# Mutating a minibinder against a low molecular weight phosphatase

The target was a low molecular weight phosphatase family protein from a Planctomycetota bacterium.

Target sequence: MEHGLDSTTRTVLFLCTGNYYRSRFAEHYFNALAAAAGLAWRALSRGLRLSPNNPGPISRQTVRWLGERGIVSAEPSRFPMPVGESDLHTADLVVALKETEHRPLLETLFARYADRVHYWCIHDQDCATPEEALPALAGRIEELIRDLAAGRSTPGHRA

Starting binder sequence: QKKELSEKGKRELLRKLIKAAIMRIKAGQTYEQIYRYLMQFAMQYDILREVYKIIPAVAELMQ

Folding the sequences together gives this model.
């Protein structure tokens, strides 16, 4: 039995706008690092405002970057998914990757959760190529993994 | 916050949404997943009436 004691595994929910590119990167990268570290955490991801223009389920740039590091991230049936209230309620930690873009969306769509989300401030990613943005995001995920592995207080609902 | 679309823009968006829904059906997504996807655009662009014209066709394709 892979039993319901998986409830001892805590979850981090990564949010971006489209759930096609950056939050999918964060999900897969976090999960690979958590598994390698034996950390009882698992990442999920969702989008605050999905795009009608995605040509497939996940950014090819995300798959390539992770694949170069031996991380499998191709998911043919896993298209971008919108965040729901139950996702926000259930997660042990919620991280929105770009505060200036994501806080207004959360305030509009899920006002009572907006102050419970931890916001990162990756400002240069609006103008950045995947080759520039993904290394910066990777660094923040590595920092989070180190904090969680050390048992330090995780960021919770911080403005 | 919400974008105002011309009638041409609405038609273009709806065409994109139909294609996206078909890709999701082929990928094995559930009706509820596709419904939530489409409804996000209905609210975002104030095209609820137009999206509701798509919903029955999606449901039929999935039966």
């Amino acid at each position: 039995m892979e039993h319901g004691l998986d409830s001892t595994t805590r979850t981090v929910l990564f949010l971006c706008t489209g759930n096609y590119y950056r939050s999918r990167f964060a999900e897969h990268y976090f999960n690979a690092l958590a598994a390698a570290a034996g950390l009882a955490w698992r990442a999920l991801s969702r989008g605050l405002r999905l795009s009608p223009n995605n040509p497939g389920p996940i950014s090819r740039q995300t798959v390539r970057w992770l694949g170069e590091r031996g991380i499998v991230s191709a998911e043919p049936s896993r298209f971008p998914m919108p965040v729901g209230e139950s996702d926000l309620h259930t997660a042990d930690l919620v991280v929105a990757l770009k505060e200036t873009e994501h806080r207004p969306l959360l305030e509009t769509l899920f006002a009572r959760y907006a102050d419970r989300v931890h916001y990162w401030c990756i400002h240069d990613q609006d103008c950045a190529t995947p080759e520039e943005a993904l290394p910066a995001l990777a660094g923040r995920i590595e920092e989070l993994i180190r904090d969680l592995a050390a048992g330090r207080s995780t960021p919770g609902h911080r403005a | 916050q919400k974008k105002e679309l011309s009638e041409k823009g609405k038609r273009e968006l709806l065409r994109k949404l139909i294609k996206a829904a078909i890709m999701r059906i082929k990928a094995g997504q559930t009706y509820e997943q596709i419904y939530r996807y489409l409804m996000q655009f209905a609210m975002q662009y104030d095209i609820l009436r137009e999206v509701y014209k798509i919903i029955p066709a999606v449901a039929e394709l999935m039966q």

Nothing was measured in the lab: the structures were computed, and each effect was judged by how a prediction model rated the interface.

## Round 1: A20->N/K53->E

The predicted effect of A20->N/K53->E was positive, and this variant replaced the starting design as the reference, the design to build on and beat. In the binder's first helix, A20 had made no steady contact, whereas N20 hydrogen-bonded to the backbone of target P52 and rested against target P55. Position 53, in the third helix, engaged the target neither before nor after. The asparagine amide was therefore the likelier contributor, although it was not tested alone.

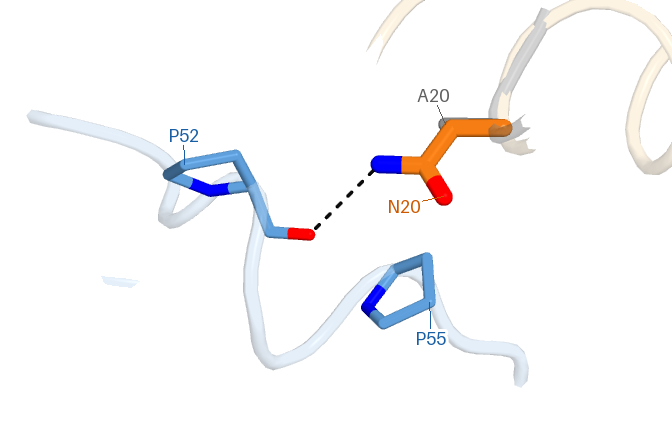
A20->N beside target P52 and P55, with the old side chain in gray, the new one in orange and target residues in blue. The close-ups each come from a single predicted structure, whose polar contacts are dashed; the text follows the consensus of the predictions, so the two can differ.

## Round 2: F41->M

F41->M was predicted to be very harmful and was discarded. From the binder's second helix, F41 had lain against target L50, S51 and P52; with methionine, the binder could not be placed reliably. A flexible chain, though hydrophobic, probably could not replace the flat ring against this loop.

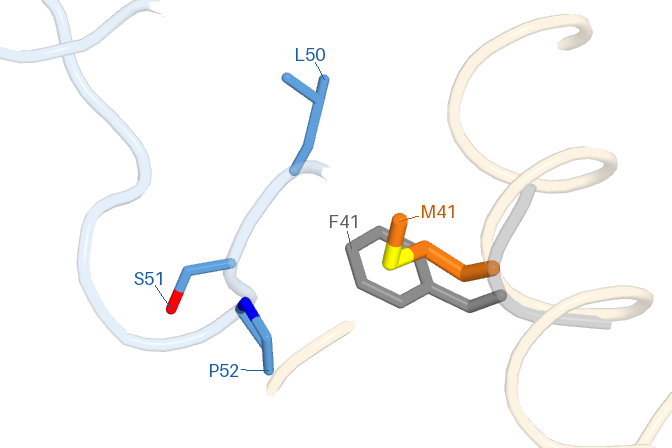
F41->M, laid onto the reference pose, with target L50, S51 and P52.

## Round 3: N20->S/A27->L

Together, N20->S/A27->L had a strongly negative predicted effect, leaving the reference unchanged. Binder N20 had bonded to the backbone of target P52, while A27, further along the same helix, had touched target S77 and F79. The variant had no convincing binding mode. Serine may have been too short or leucine too bulky, but the pair could not be separated.

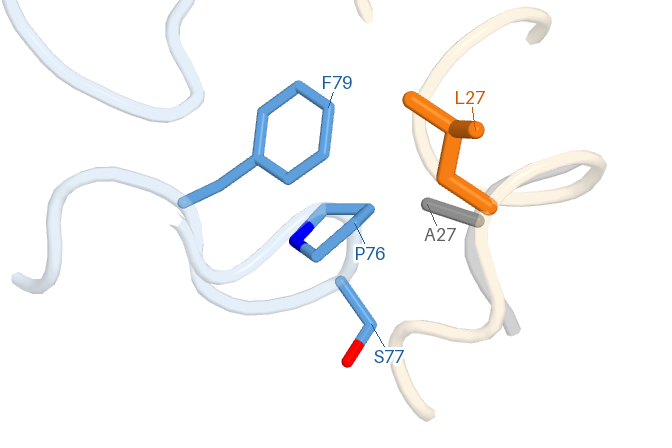
A27->L, superimposed on the reference pose, near target P76, S77 and F79.

## Round 4: Q40->S

Q40->S was predicted to be helpful and joined the reference. In the binder's second helix, glutamine had touched target R49 and L50 and hydrogen-bonded to the L50 backbone. Serine gave these up and met target P82, while binder Q29 gained a hydrogen bond to the backbone of target S77. The smaller residue perhaps let the binder settle differently, so losing a hydrogen bond did not have to mean a poorer design.

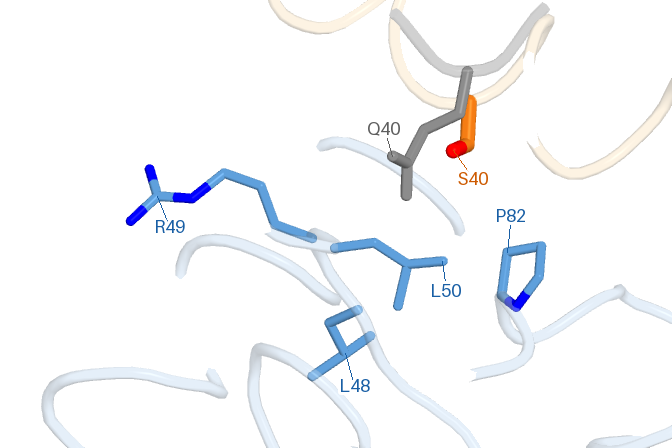
Q40->S among target L48, R49, L50 and P82.

## Round 5: Q29->E

The prediction for Q29->E was strongly negative, and the mutation was dropped. Q29, in the loop between the binder's first two helices, had bonded to the backbone of target S77 and leaned on target F79. Glutamate left the binder's placement uncertain. It has nearly glutamine's shape but carries a charge and lacks a side-chain hydrogen bond donor, either of which might explain the result.

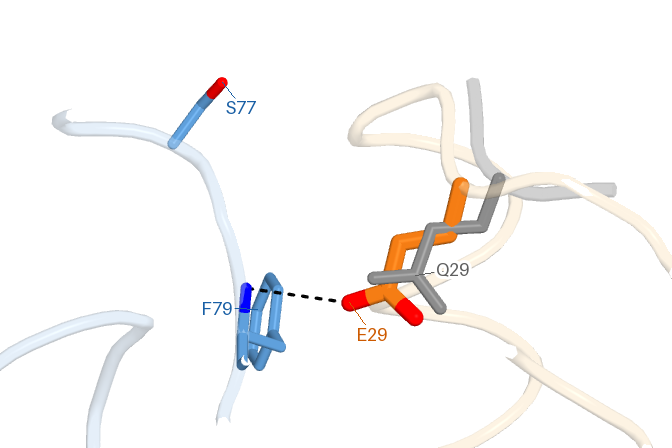
Q29->E next to target S77 and F79.

## Round 6: A27->I/Q29->S

A27->I/Q29->S was predicted to do considerable harm and was not kept. Binder I27 touched target S77 as well as F79, which alanine had already reached. Binder S29, however, lost glutamine's contacts with both, and binder N20 and M23 came away from target P55. The shortened loop residue, crowding by isoleucine or both could have been responsible.

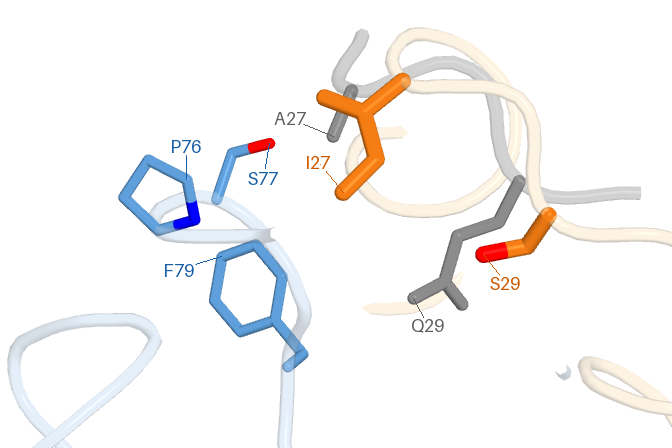
A27->I/Q29->S with target P76, S77 and F79.

## Round 7: F41->Q

With F41->Q, the predicted effect was strongly negative, so phenylalanine stayed. No dependable arrangement replaced the ring's packing against target L50, S51 and P52. A polar amide was presumably a poor partner for the leucine and proline there.

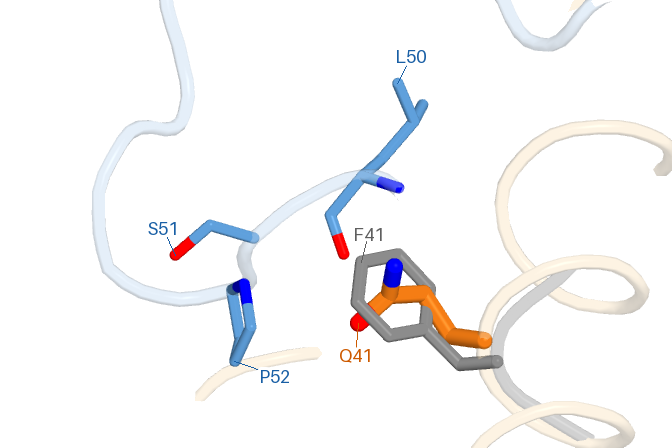
F41->Q, overlaid on the reference pose, facing target L50, S51 and P52.

## Round 8: K16->Y/Q29->I

K16->Y/Q29->I was rejected after a strongly negative prediction. K16, in the binder's first helix, had touched target P52 and hydrogen-bonded to target N53, and binder Q29 had bonded to target S77. The variant could not be positioned with confidence. Isoleucine's side chain cannot hydrogen-bond, and tyrosine lacks lysine's charge and flexibility, so either mutation might have caused this.

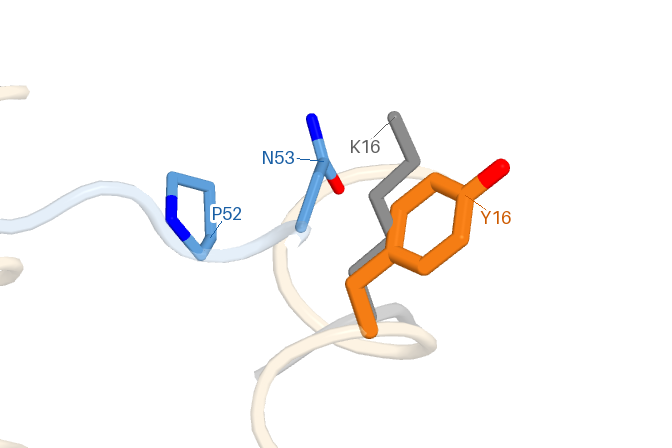
K16->Y beside target P52 and N53.

## Round 9: F41->L

F41->L was predicted to be very harmful, and the reference stood. The binder no longer had a well-defined position on the target. Leucine preserved the hydrophobic character, which suggested that covering target L50, S51 and P52 also depended on the ring's size or shape.

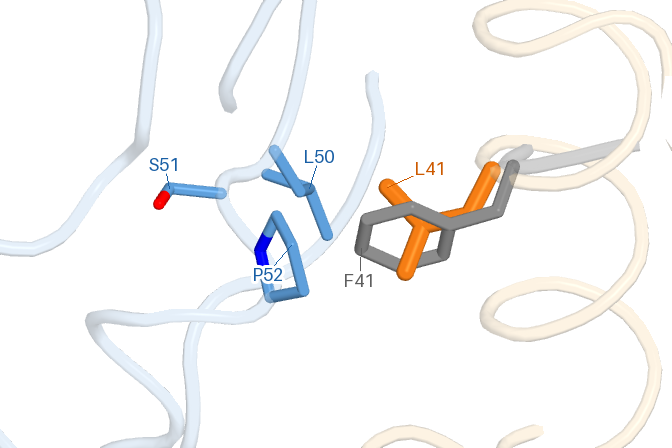
F41->L, placed on the reference pose, against target L50, S51 and P52.

## Round 10: F41->Y

A large negative effect was predicted for F41->Y, which was set aside. Tyrosine retained the ring that had met target L50, S51 and P52, yet no reliable complex emerged. Its extra hydroxyl may have lacked room or a bonding partner; being aromatic was apparently not enough.

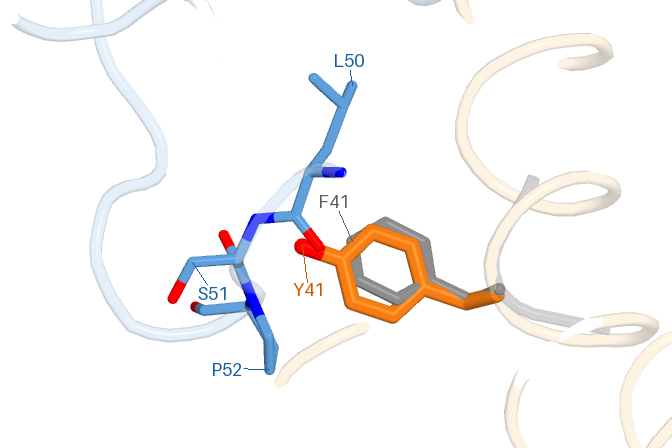
F41->Y, laid onto the reference pose, near target L50, S51 and P52.

## Round 11: N20->I/Y45->L

N20->I/Y45->L was predicted to be harmful and went no further. Binder I20 touched target P52 and P55 but could not make asparagine's bond to the backbone. In the loop after the binder's second helix, Y45 had only grazed target P52, and leucine made no lasting contact. The missing hydrogen bond was a plausible cause, though the loss of tyrosine could also have mattered.

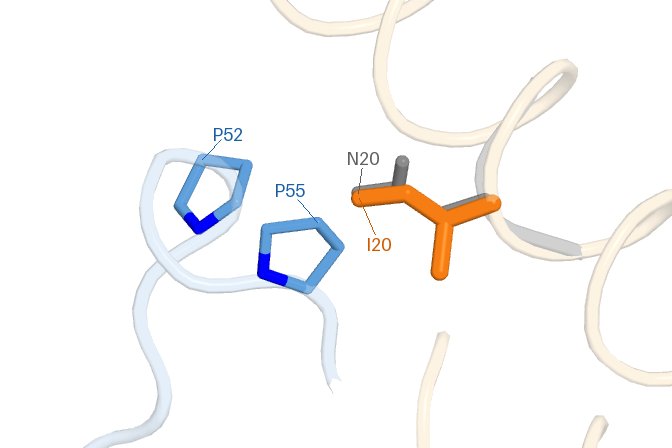
N20->I alongside target P52 and P55.

## Round 12: L13->A/R24->Y

The predicted effect of L13->A/R24->Y was strongly negative, and neither mutation was retained. In the binder's first helix, L13 had contacted target P52, while R24 had lain against target F79 and bonded to the backbone of target P80. The variant's placement was too uncertain to interpret, but it may have lost support at both sites.

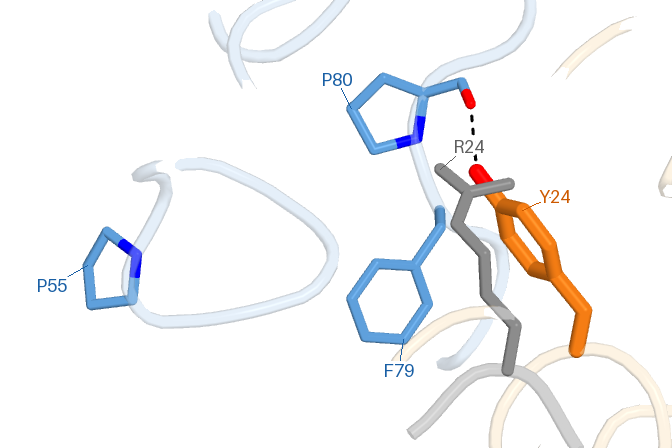
R24->Y with target P55, F79 and P80.

## Round 13: S40->E

S40->E had a negative predicted effect, so serine remained. Glutamate still touched target P82, but binder Q29 lost its bond to the backbone of target S77. That bond had appeared with Q40->S, supporting the idea that a small residue here helped seat another part of the binder. The added charge might also have contributed.

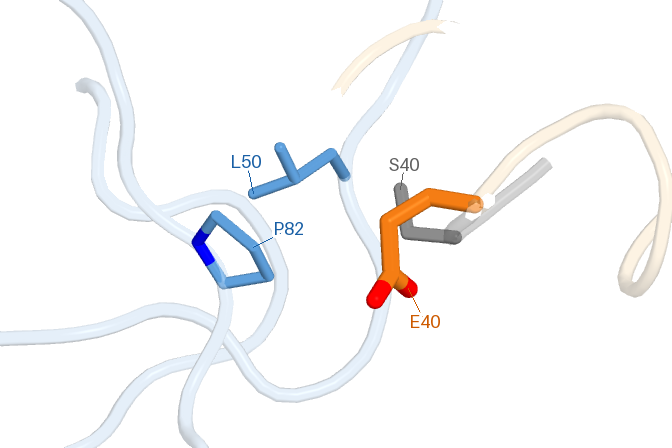
S40->E near target L50 and P82.

## Round 14: F41->V

F41->V was predicted to be highly harmful and was abandoned. As with the other replacements for this ring, no trustworthy binding mode resulted. Short, branched valine probably could not span target L50, S51 and P52.

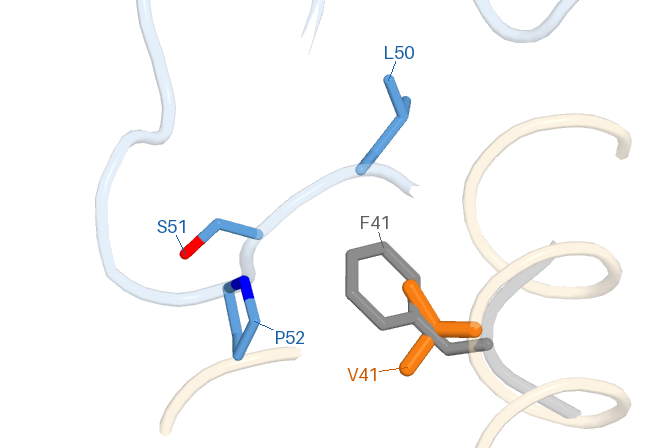
F41->V, superimposed on the reference pose, with target L50, S51 and P52.

## Round 15: R24->M/S40->Q

For R24->M/S40->Q the prediction was negative, and the reference held. Binder M24 stayed against target F79 but lost arginine's bond to target P80, while binder Q40 recovered its packing and backbone bond with target L50. Elsewhere, binder N20, A27 and Q29 gained contacts with target F79, S77 and R78, respectively, as binder N20 and M23 left target P55. Because this round undid a helpful mutation, the decline could not be pinned on methionine.

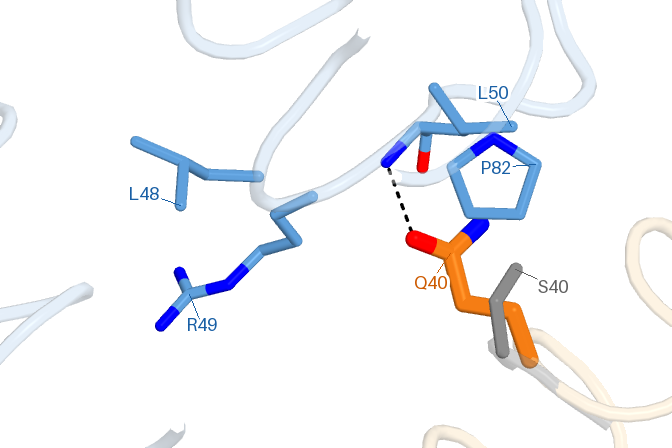
S40->Q among target L48, R49, L50 and P82.

## Round 16: N20->Y/A27->N

N20->Y/A27->N was predicted to be very harmful and was not adopted. Binder N20 had engaged target P52 and P55, and binder A27 had sat against target F79. With both enlarged, the binder found no clear position. Crowding along the first helix was one possible reason, with neither mutation isolated.

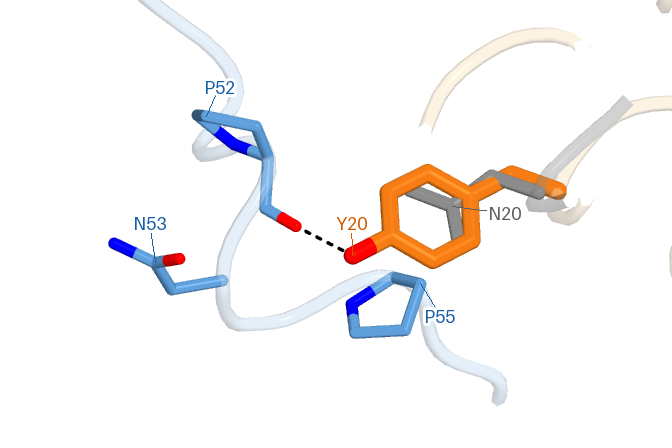
N20->Y beside target P52, N53 and P55.

## Round 17: M23->A

M23->A produced a strongly negative prediction, so methionine was kept. From the binder's first helix, M23 had bridged target P55 and F79, which lie in separate loop segments. The alanine variant could not be placed reliably, probably because a methyl group left that hydrophobic space unfilled.

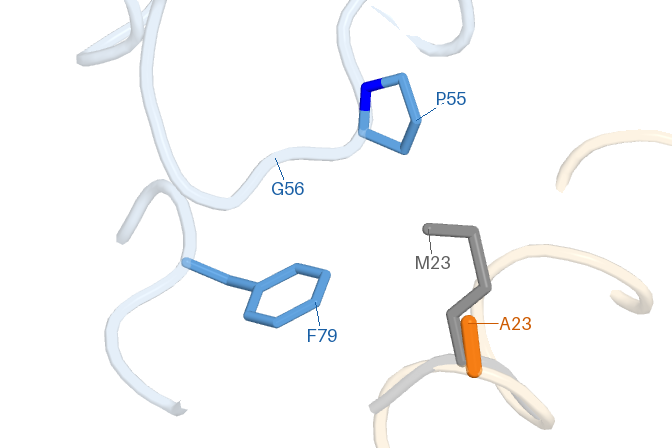
M23->A, overlaid on the reference pose, with target P55, G56 and F79.

## Round 18: Q44->F

Q44->F was predicted to be very helpful and entered the reference. In the binder's second helix, Q44 had touched target R49 and bonded to the backbone of target L50. Phenylalanine gave up the bond, kept the R49 contact and reached L105 and L109 on a target helix. Covering those leucines with a nonpolar ring likely outweighed the lost bond.

Other contacts shifted too. Binder K16 and L17 gained packing against target N53 and P52, respectively, and binder Y37 bonded to the backbone of target S51. Binder K3 no longer sat near the like-charged target R49, although binder N20 lost touch with target P55.

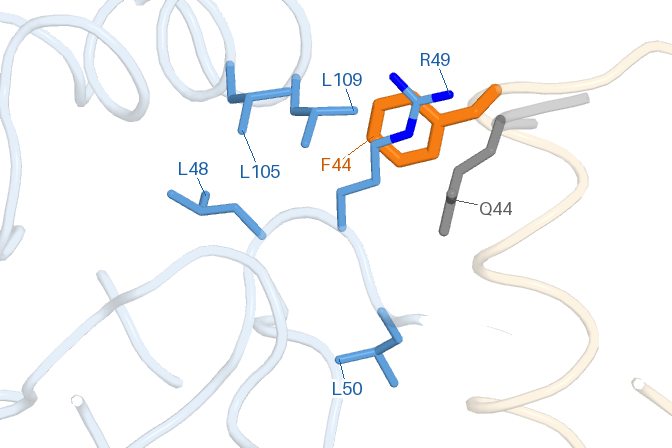
Q44->F with target L48, R49, L50, L105 and L109.

## The resulting design

The best design carried A20->N/Q40->S/Q44->F/K53->E. It was predicted to be far better than the start, and its interface was modelled with confidence.

Final binder sequence: QKKELSEKGKRELLRKLIKNAIMRIKAGQTYEQIYRYLMSFAMFYDILREVYEIIPAVAELMQ

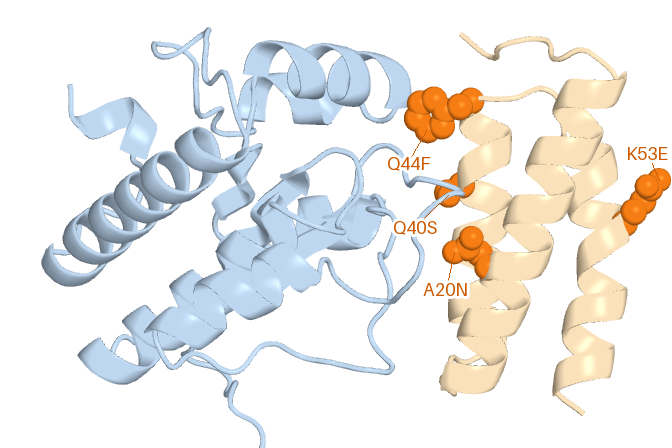
The whole final complex, with the target in pale blue, the binder in pale orange and side chains that differ from the start as orange spheres.

## What this target wants from a binder

The predictions favored well-fitted hydrophobic side chains at three binder positions: phenylalanine at 41 against target L50, S51 and P52; methionine at 23 between target P55 and F79; and phenylalanine at 44 reaching target L105 and L109.

Around these, they favored side chains able to hydrogen-bond to the target's loop backbone: binder N20 to target P52, binder R24 to target P80, and binder Q29 to target S77. Only Q29 was mutated alone, so the case for the other two was less direct, as it was for keeping binder L13, K16 and a small A27. At binder position 40, serine was preferred to glutamine or glutamate.

The predictions argued against replacing binder F41, even with tyrosine or leucine, trimming M23 to alanine, or putting glutamate at 29. More tentatively, they also discouraged enlarging binder positions 20 and 27.